Substitutions in a minibinder against a Leptospira glyoxalase-like domain protein

The target is a glyoxalase-like domain protein from Leptospira.

Target sequence: MIQFYASNFQSTDCTVSANLYSELFGFKIVVNSGTHSELLCSNKKGILIFSKESKNCPVSPGTLTFRIDKEEWDDFKTILFSRGFIMEVQDSRYVSVLDPWKNRIWFYFS

Starting minibinder: MNLGDLLLSASAEGIEVRVEIVVGEGYSFVEVKAYDENGEFLKAAARRYDGKPSAEEAREAIEDNVEQLGGIPPEIAAMLIQKFAERSEEVLN

The predicted pose of the binder on its target:
Amino acid sequence: MIQFYASNFQSTDCTVSANLYSELFGFKIVVNSGTHSELLCSNKKGILIFSKESKNCPVSPGTLTFRIDKEEWDDFKTILFSRGFIMEVQDSRYVSVLDPWKNRIWFYFS
Amino acid sequence: MNLGDLLLSASAEGIEVRVEIVVGEGYSFVEVKAYDENGEFLKAAARRYDGKPSAEEAREAIEDNVEQLGGIPPEIAAMLIQKFAERSEEVLN
């Protein structure tokens, strides 16, 4: 039986990425090293993995979608800008951003 | 605290576009938001900088962001650029 377990993002320093995502999104760090880190997402049903690319561990930039209350976005956007995220186009339902390691996050406005 | 803010707007053909330029201590951004004739939000684009952008960089960001939105009457970008040229010293110089 195949079951979903985790999503993967790339990073050049997985400790820095884990700390950043824990601070920004409130995810709980459960594994933490410079080459590999894992966070339990806020709904406790998902794991986010950061991996540093190497010959034996190839990775690519990842893409995930998170839900955010629409009225929270303008303030959170400013926080993301302060931490080096790049905003792409926003419409009434979605916005996407790139993190410092080129992973993409879509925010769905609920 | 932001080192300076600039707000611009222009309207044509039932579309209003608002520009916000924020120059902060560790980062800056240029954001463009489009609204319909009823004032309802349609779409937005933004560009961030690690420091203070030049006036030319900010002007290019306004043009690029408006183009990235798509479907914006071309006279709006021209009006925004003219207003930016008149006011850019408030924030960038």

All structures and all effects on binding described here are computed estimates, not measurements.

1. The predicted outcome of isoleucine in place of the binder's Ala44 is a loss of binding. The substitution puts a bulkier, branched side chain on strand 4. Neither the start nor this variant can be placed reliably on the target, so contacts cannot explain the loss. Alanine stays.

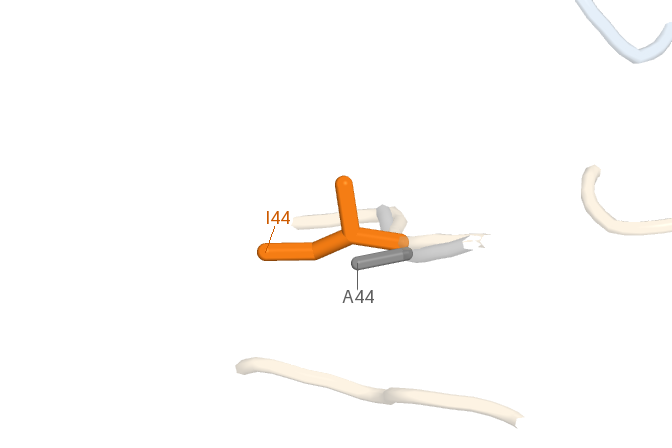
Isoleucine (orange) in place of Ala44 (gray), with the binders overlaid; target residues, blue in close-ups, are too distant to appear here. In every panel, a dashed line is a polar contact in that particular model; the text counts only contacts that most of the models share.

2. Compared with the start, glutamate in place of Ala46 is predicted to bind worse. It adds length and a negative charge to the binder's strand 4, but the complex remains too uncertain to show whether either is responsible. The start is still the best design so far.

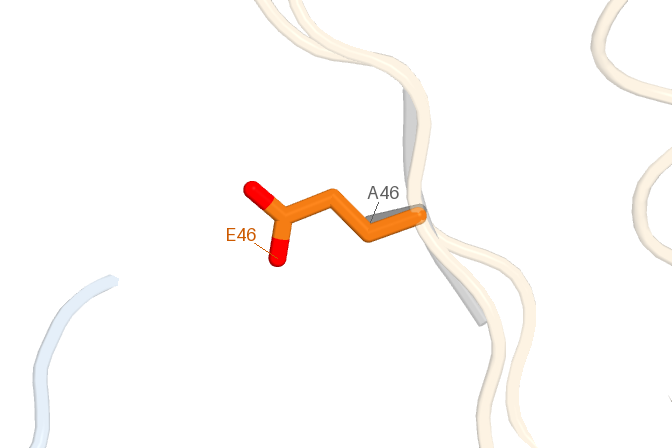
Glutamate in place of Ala46, with the binders overlaid and no target residue in range.

3. For serine in place of Tyr27, the prediction is weakened binding. The binder's strand 3 gives up an aromatic ring for a small polar group. Lost packing surface could be the reason, though neither version has a dependable placement. Serine is dropped.

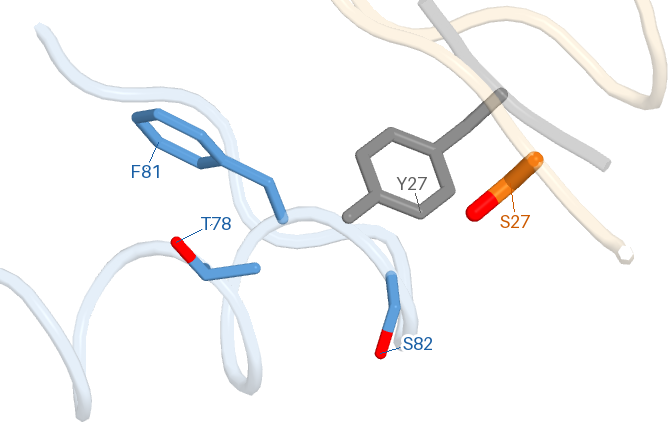
Serine in place of Tyr27, with target Thr78, Phe81 and Ser82.

4. Phenylalanine in place of Tyr27 has a favorable computed effect on binding. The binder now takes up a well-defined position, with Phe27 resting against Thr78, Phe81 and Ser82 on a target helix. Only a hydroxyl has been removed, which together with the serine result suggests that this patch prefers a sizeable, nonpolar side chain. Phe27 is carried forward.

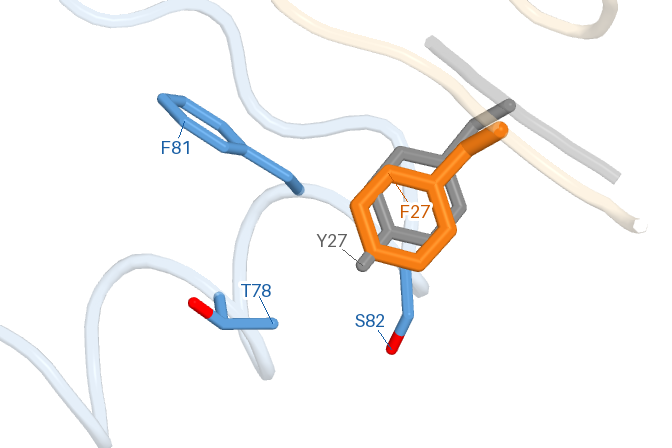
Phenylalanine in place of Tyr27, with target Thr78, Phe81 and Ser82.

5. The modelled outcome of threonine in place of Ile15 is no real change in binding. This site on the binder's strand 2 makes no lasting contact with the target in either version, which probably explains why a more polar residue is tolerated. Isoleucine stays.

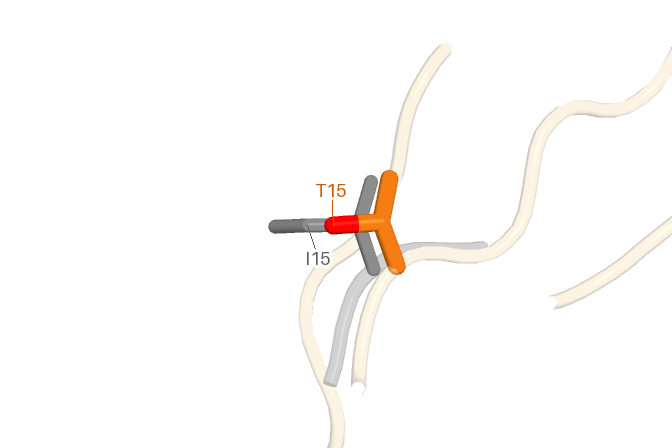
Threonine in place of Ile15, with no target residue near enough to draw.

6. Against the best design so far, arginine in place of Lys43 is expected to bind about equally well. Both offer a positive charge on the binder's strand 4, and both only graze the target's Gln90 and Asp91. Lysine is retained.

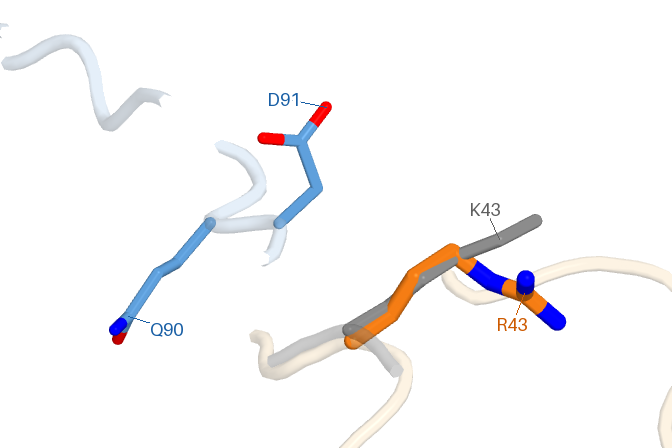
Arginine in place of Lys43, with target Gln90 and Asp91.

7. With tyrosine in place of Glu31, predicted binding is greatly weakened. Glu31, on the binder's strand 3, forms a salt bridge with the target's Lys77, and the variant has no reliable placement. A neutral ring cannot supply that charge pairing, which is the likely problem. Glutamate stays.

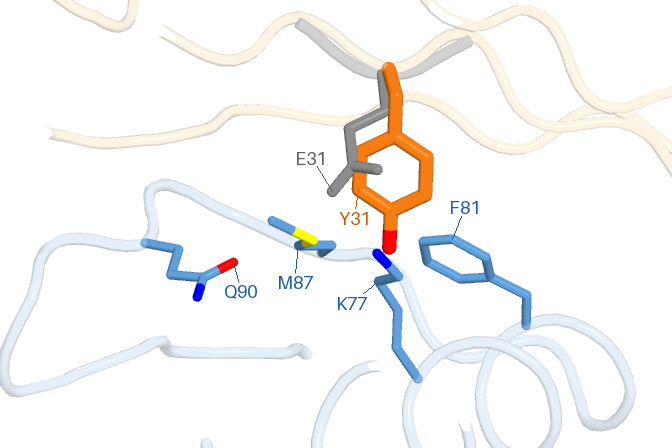
Tyrosine in place of Glu31, overlaid on the earlier complex with target Lys77, Phe81, Met87 and Gln90.

8. Leucine in place of Phe41 comes out neutral for predicted binding. From a binder loop, the phenylalanine lies against the target's Gln90, Asp91 and Ser92, whereas leucine reaches only Gln90. The binder's Glu31 also comes near the target's similarly charged Asp74. The ring's wider coverage seems dispensable, but leucine brings no gain and is not kept.

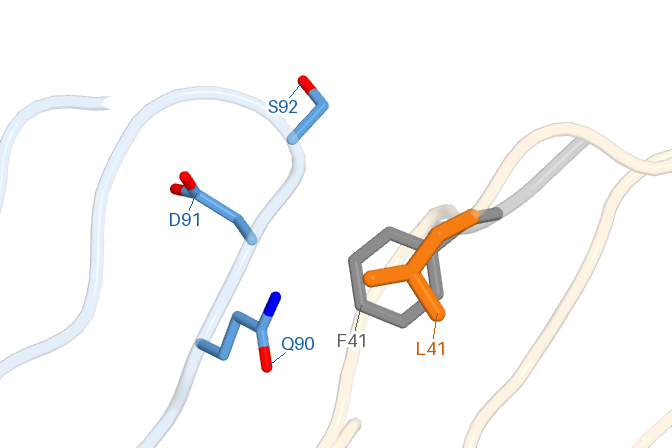
Leucine in place of Phe41, with target Gln90, Asp91 and Ser92.

9. The result of isoleucine in place of Asn2 is a predicted gain in binding. The asparagine, in a binder loop, has no consistent target contact, while isoleucine brushes the target's Thr78. The binder's Glu31 again approaches the target's Asp74, which should not help. A little extra nonpolar contact may contribute, though it is a thin explanation. Ile2 is carried forward.

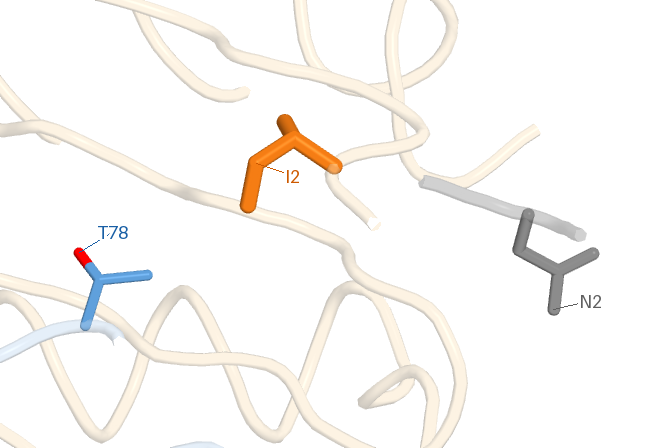
Isoleucine in place of Asn2, with the binders overlaid beside target Thr78.

10. Relative to the best design so far, histidine in place of Ala44 is predicted to bind far worse. The binder's Ala44 sits against the target's Gln90, and their backbones share a hydrogen bond, as paired strands do. With histidine, the binder no longer settles in a definite position. Isoleucine also fared worse here, so the pairing may leave room only for a small side chain. Alanine stays.

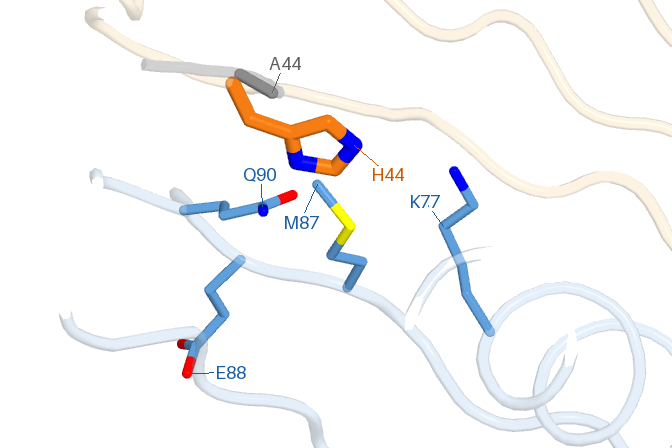
Histidine in place of Ala44, overlaid on the earlier complex with target Lys77, Met87, Glu88 and Gln90.

11. For asparagine in place of Lys33, the prediction is much weaker binding. Lys33, on the binder's strand 3, forms a salt bridge with the target's Asp74, despite lying near the target's positive Lys77. The shorter, neutral asparagine keeps no regular contact. Elsewhere, binder Ala44 loses its packing against target Gln90, and binder Glu31 moves away from Asp74. The bridge appears to be worth more than any relief from repulsion, and lysine stays.

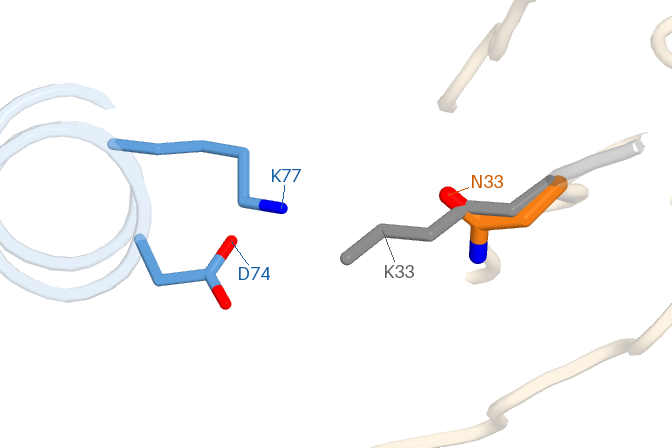
Asparagine in place of Lys33, with target Asp74 and Lys77.

12. Tryptophan in place of Glu31 has a strongly unfavorable computed effect. In the best design so far, this glutamate both leans on the target's Lys77 and pairs with its charge. With tryptophan the complex becomes uncertain, as it did with tyrosine. Both rings add bulk and remove charge, so these variants cannot separate the two causes. Glutamate is kept.

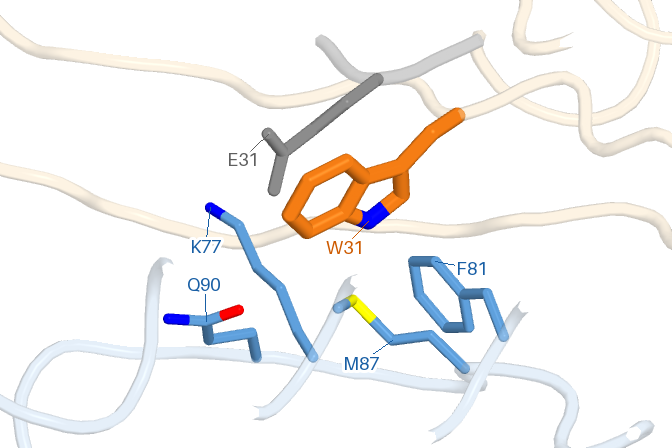
Tryptophan in place of Glu31, with target Lys77, Phe81, Met87 and Gln90.

13. The predicted outcome of asparagine in place of Phe41 is a gain in binding. The binder's loop trades packing against the target's Gln90, Asp91 and Ser92 for a hydrogen bond to Gln90. Binder Phe29 also gains packing against target Lys77 and Thr78, while binder Gln68 loses its packing against target Val89. Since leucine changed little, a polar partner may suit this polar stretch better than a hydrophobic one, though the new helix contacts could matter too. Asn41 is carried forward.

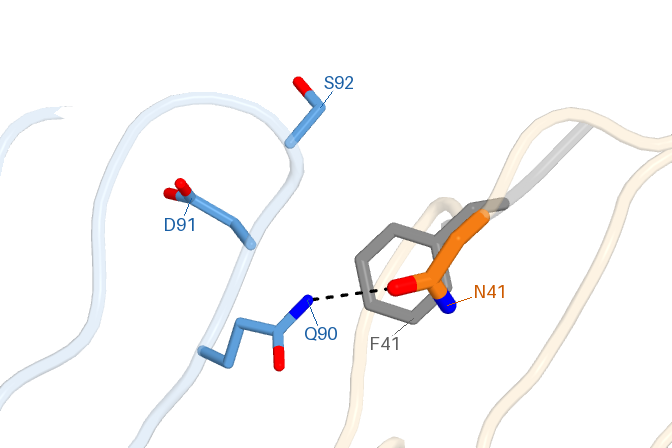
Asparagine in place of Phe41, with target Gln90, Asp91 and Ser92.

14. Next to the best design so far, serine in place of Glu31 is expected to bind far worse. Serine cannot reproduce the salt bridge to the target's Lys77, and no convincing complex emerges. Small and large replacements have now both fared badly, which points to the missing carboxylate more than to crowding. Glutamate stays.

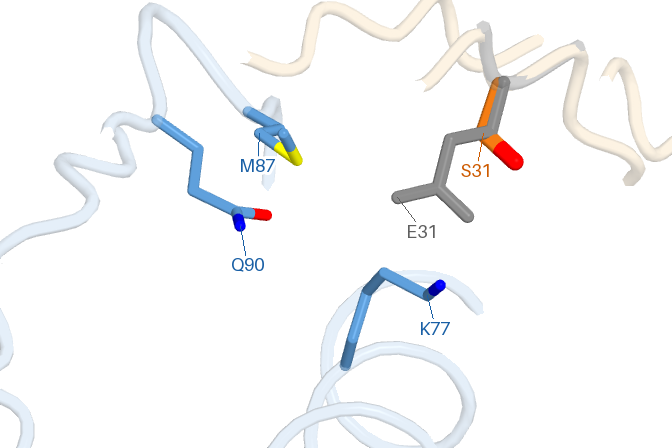
Serine in place of Glu31, overlaid on the earlier complex with target Lys77, Met87 and Gln90.

15. With glutamate in place of Gln68, modelled binding is sharply weakened. Gln68, on the binder's first helix, hydrogen bonds to the backbone of the target's Glu88, whereas the variant cannot be positioned with confidence. Glutamate has nearly the same shape but lacks the amide's hydrogen bond donor and brings a negative charge toward an acidic residue. Either could account for the loss. Glutamine is retained.

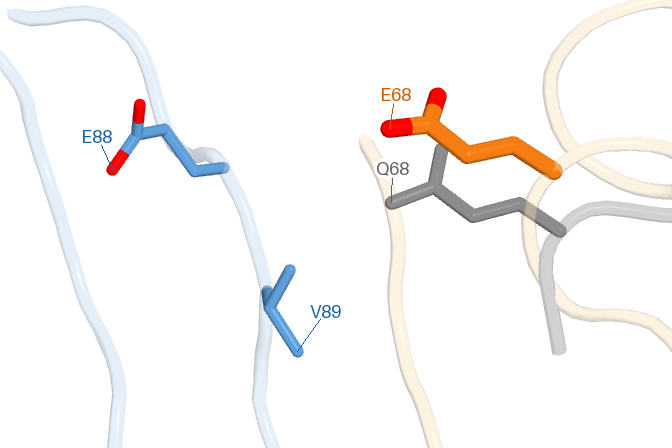
Glutamate in place of Gln68, with target Glu88 and Val89.

16. Tyrosine in place of Lys33 is computed to be highly unfavorable for binding. It removes the charge that pairs with the target's Asp74, and the binder's placement becomes unreliable. Together with asparagine, this suggests that neither polarity nor size can stand in for the positive charge. Lysine stays.

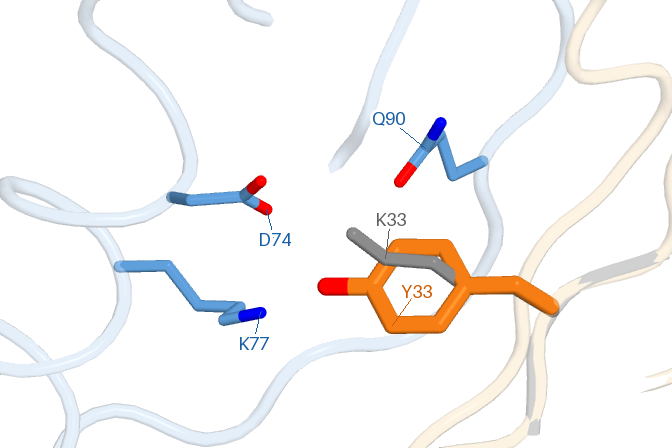
Tyrosine in place of Lys33, overlaid on the earlier complex with target Asp74, Lys77 and Gln90.

17. The result of lysine in place of Asp5 is a predicted gain in binding. Neither residue, on the binder's strand 1, stays in touch with the target, so the contacts do not explain it. Reversing the charge might act through longer-range electrostatics or through the binder's own fold. Lys5 is carried forward.

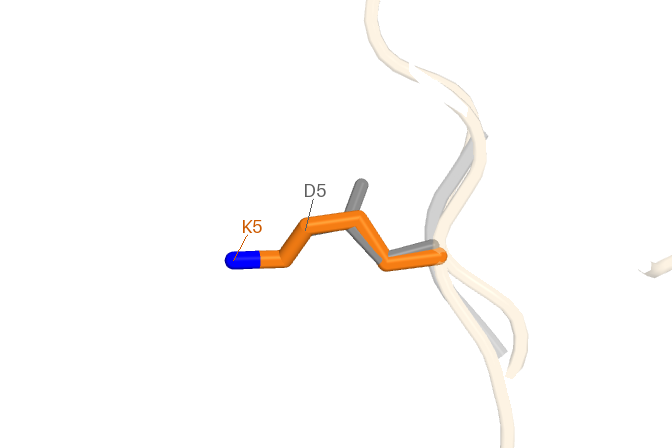
Lysine in place of Asp5, with no target residue near enough to draw.

18. Versus the best design so far, valine in place of Ala45 is predicted to bind about as well. Both residues, on the binder's strand 4, just skim the target's Met87. Binder Arg48 gains packing against target Ile86, but two hydrogen bonds disappear: binder Leu42 to target Ser92, and binder Gln68 to target Glu88. These changes may offset one another. Alanine stays.

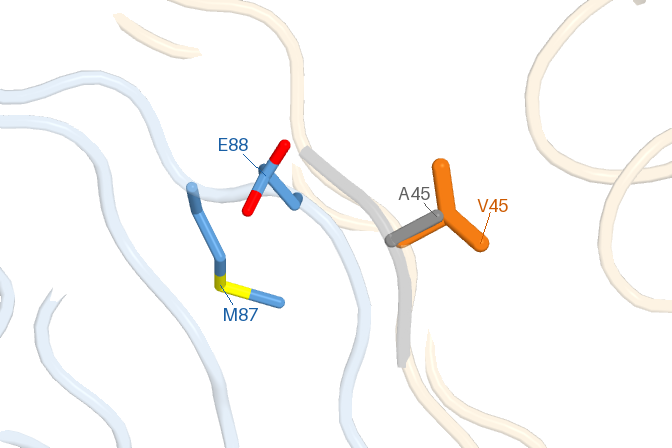
Valine in place of Ala45, with target Met87 and Glu88.

The best design overall carries Ile2, Lys5, Phe27 and Asn41. It is predicted to bind far better than the start, and its interface is modelled with confidence.

Final sequence: MILGKLLLSASAEGIEVRVEIVVGEGFSFVEVKAYDENGENLKAAARRYDGKPSAEEAREAIEDNVEQLGGIPPEIAAMLIQKFAERSEEVLN

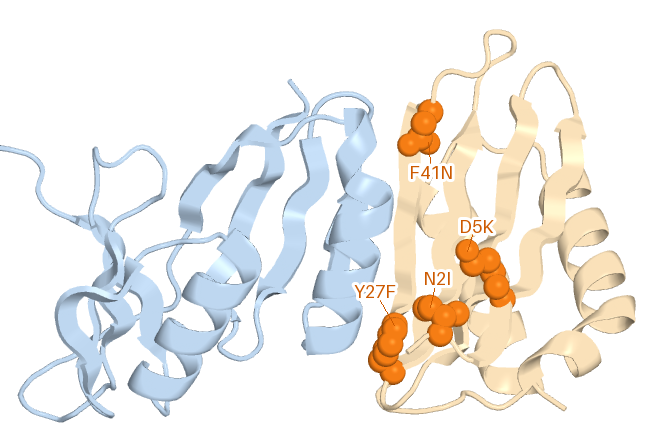
The final complex, with the target pale blue, the binder pale orange and the side chains that differ from the start as orange spheres.

The predictions favor a binder that engages both a helix and a strand of this target. Facing the helix, the binder's strand 3 supplies nonpolar rings, Phe27 and Phe29, around the target's Thr78 and Phe81. It also supplies complementary charges: negative at position 31 for the target's Lys77, and positive at position 33 for the target's Asp74. Every neutral replacement tried at those two positions brings a large predicted loss, even though each original residue also sits near a like charge.

Along the target's strand and the adjoining loop, the binder's Ala44 and Leu42 make backbone hydrogen bonds with Gln90 and Ser92, respectively. The predictions favor small side chains at binder positions 44 and 46, with Ala46 fitting against the target's Phe81 and Met87. They also favor neutral amides at 41 and 68, for hydrogen bonds to the target's Gln90 and the backbone of its Glu88. The binder's Arg48 adds a hydrogen bond to the backbone of target Phe81, although its role, like those of Phe29 and Leu42, is untested by substitution.

On these predictions, the things to avoid are tyrosine or serine at 27, loss of charge at 31 or 33, bulk at 44, and glutamate at 46 or 68. Binder positions 15, 43 and 45 tolerate the modest changes tried, while Ile2 and Lys5 are favored despite little or no direct contact with the target.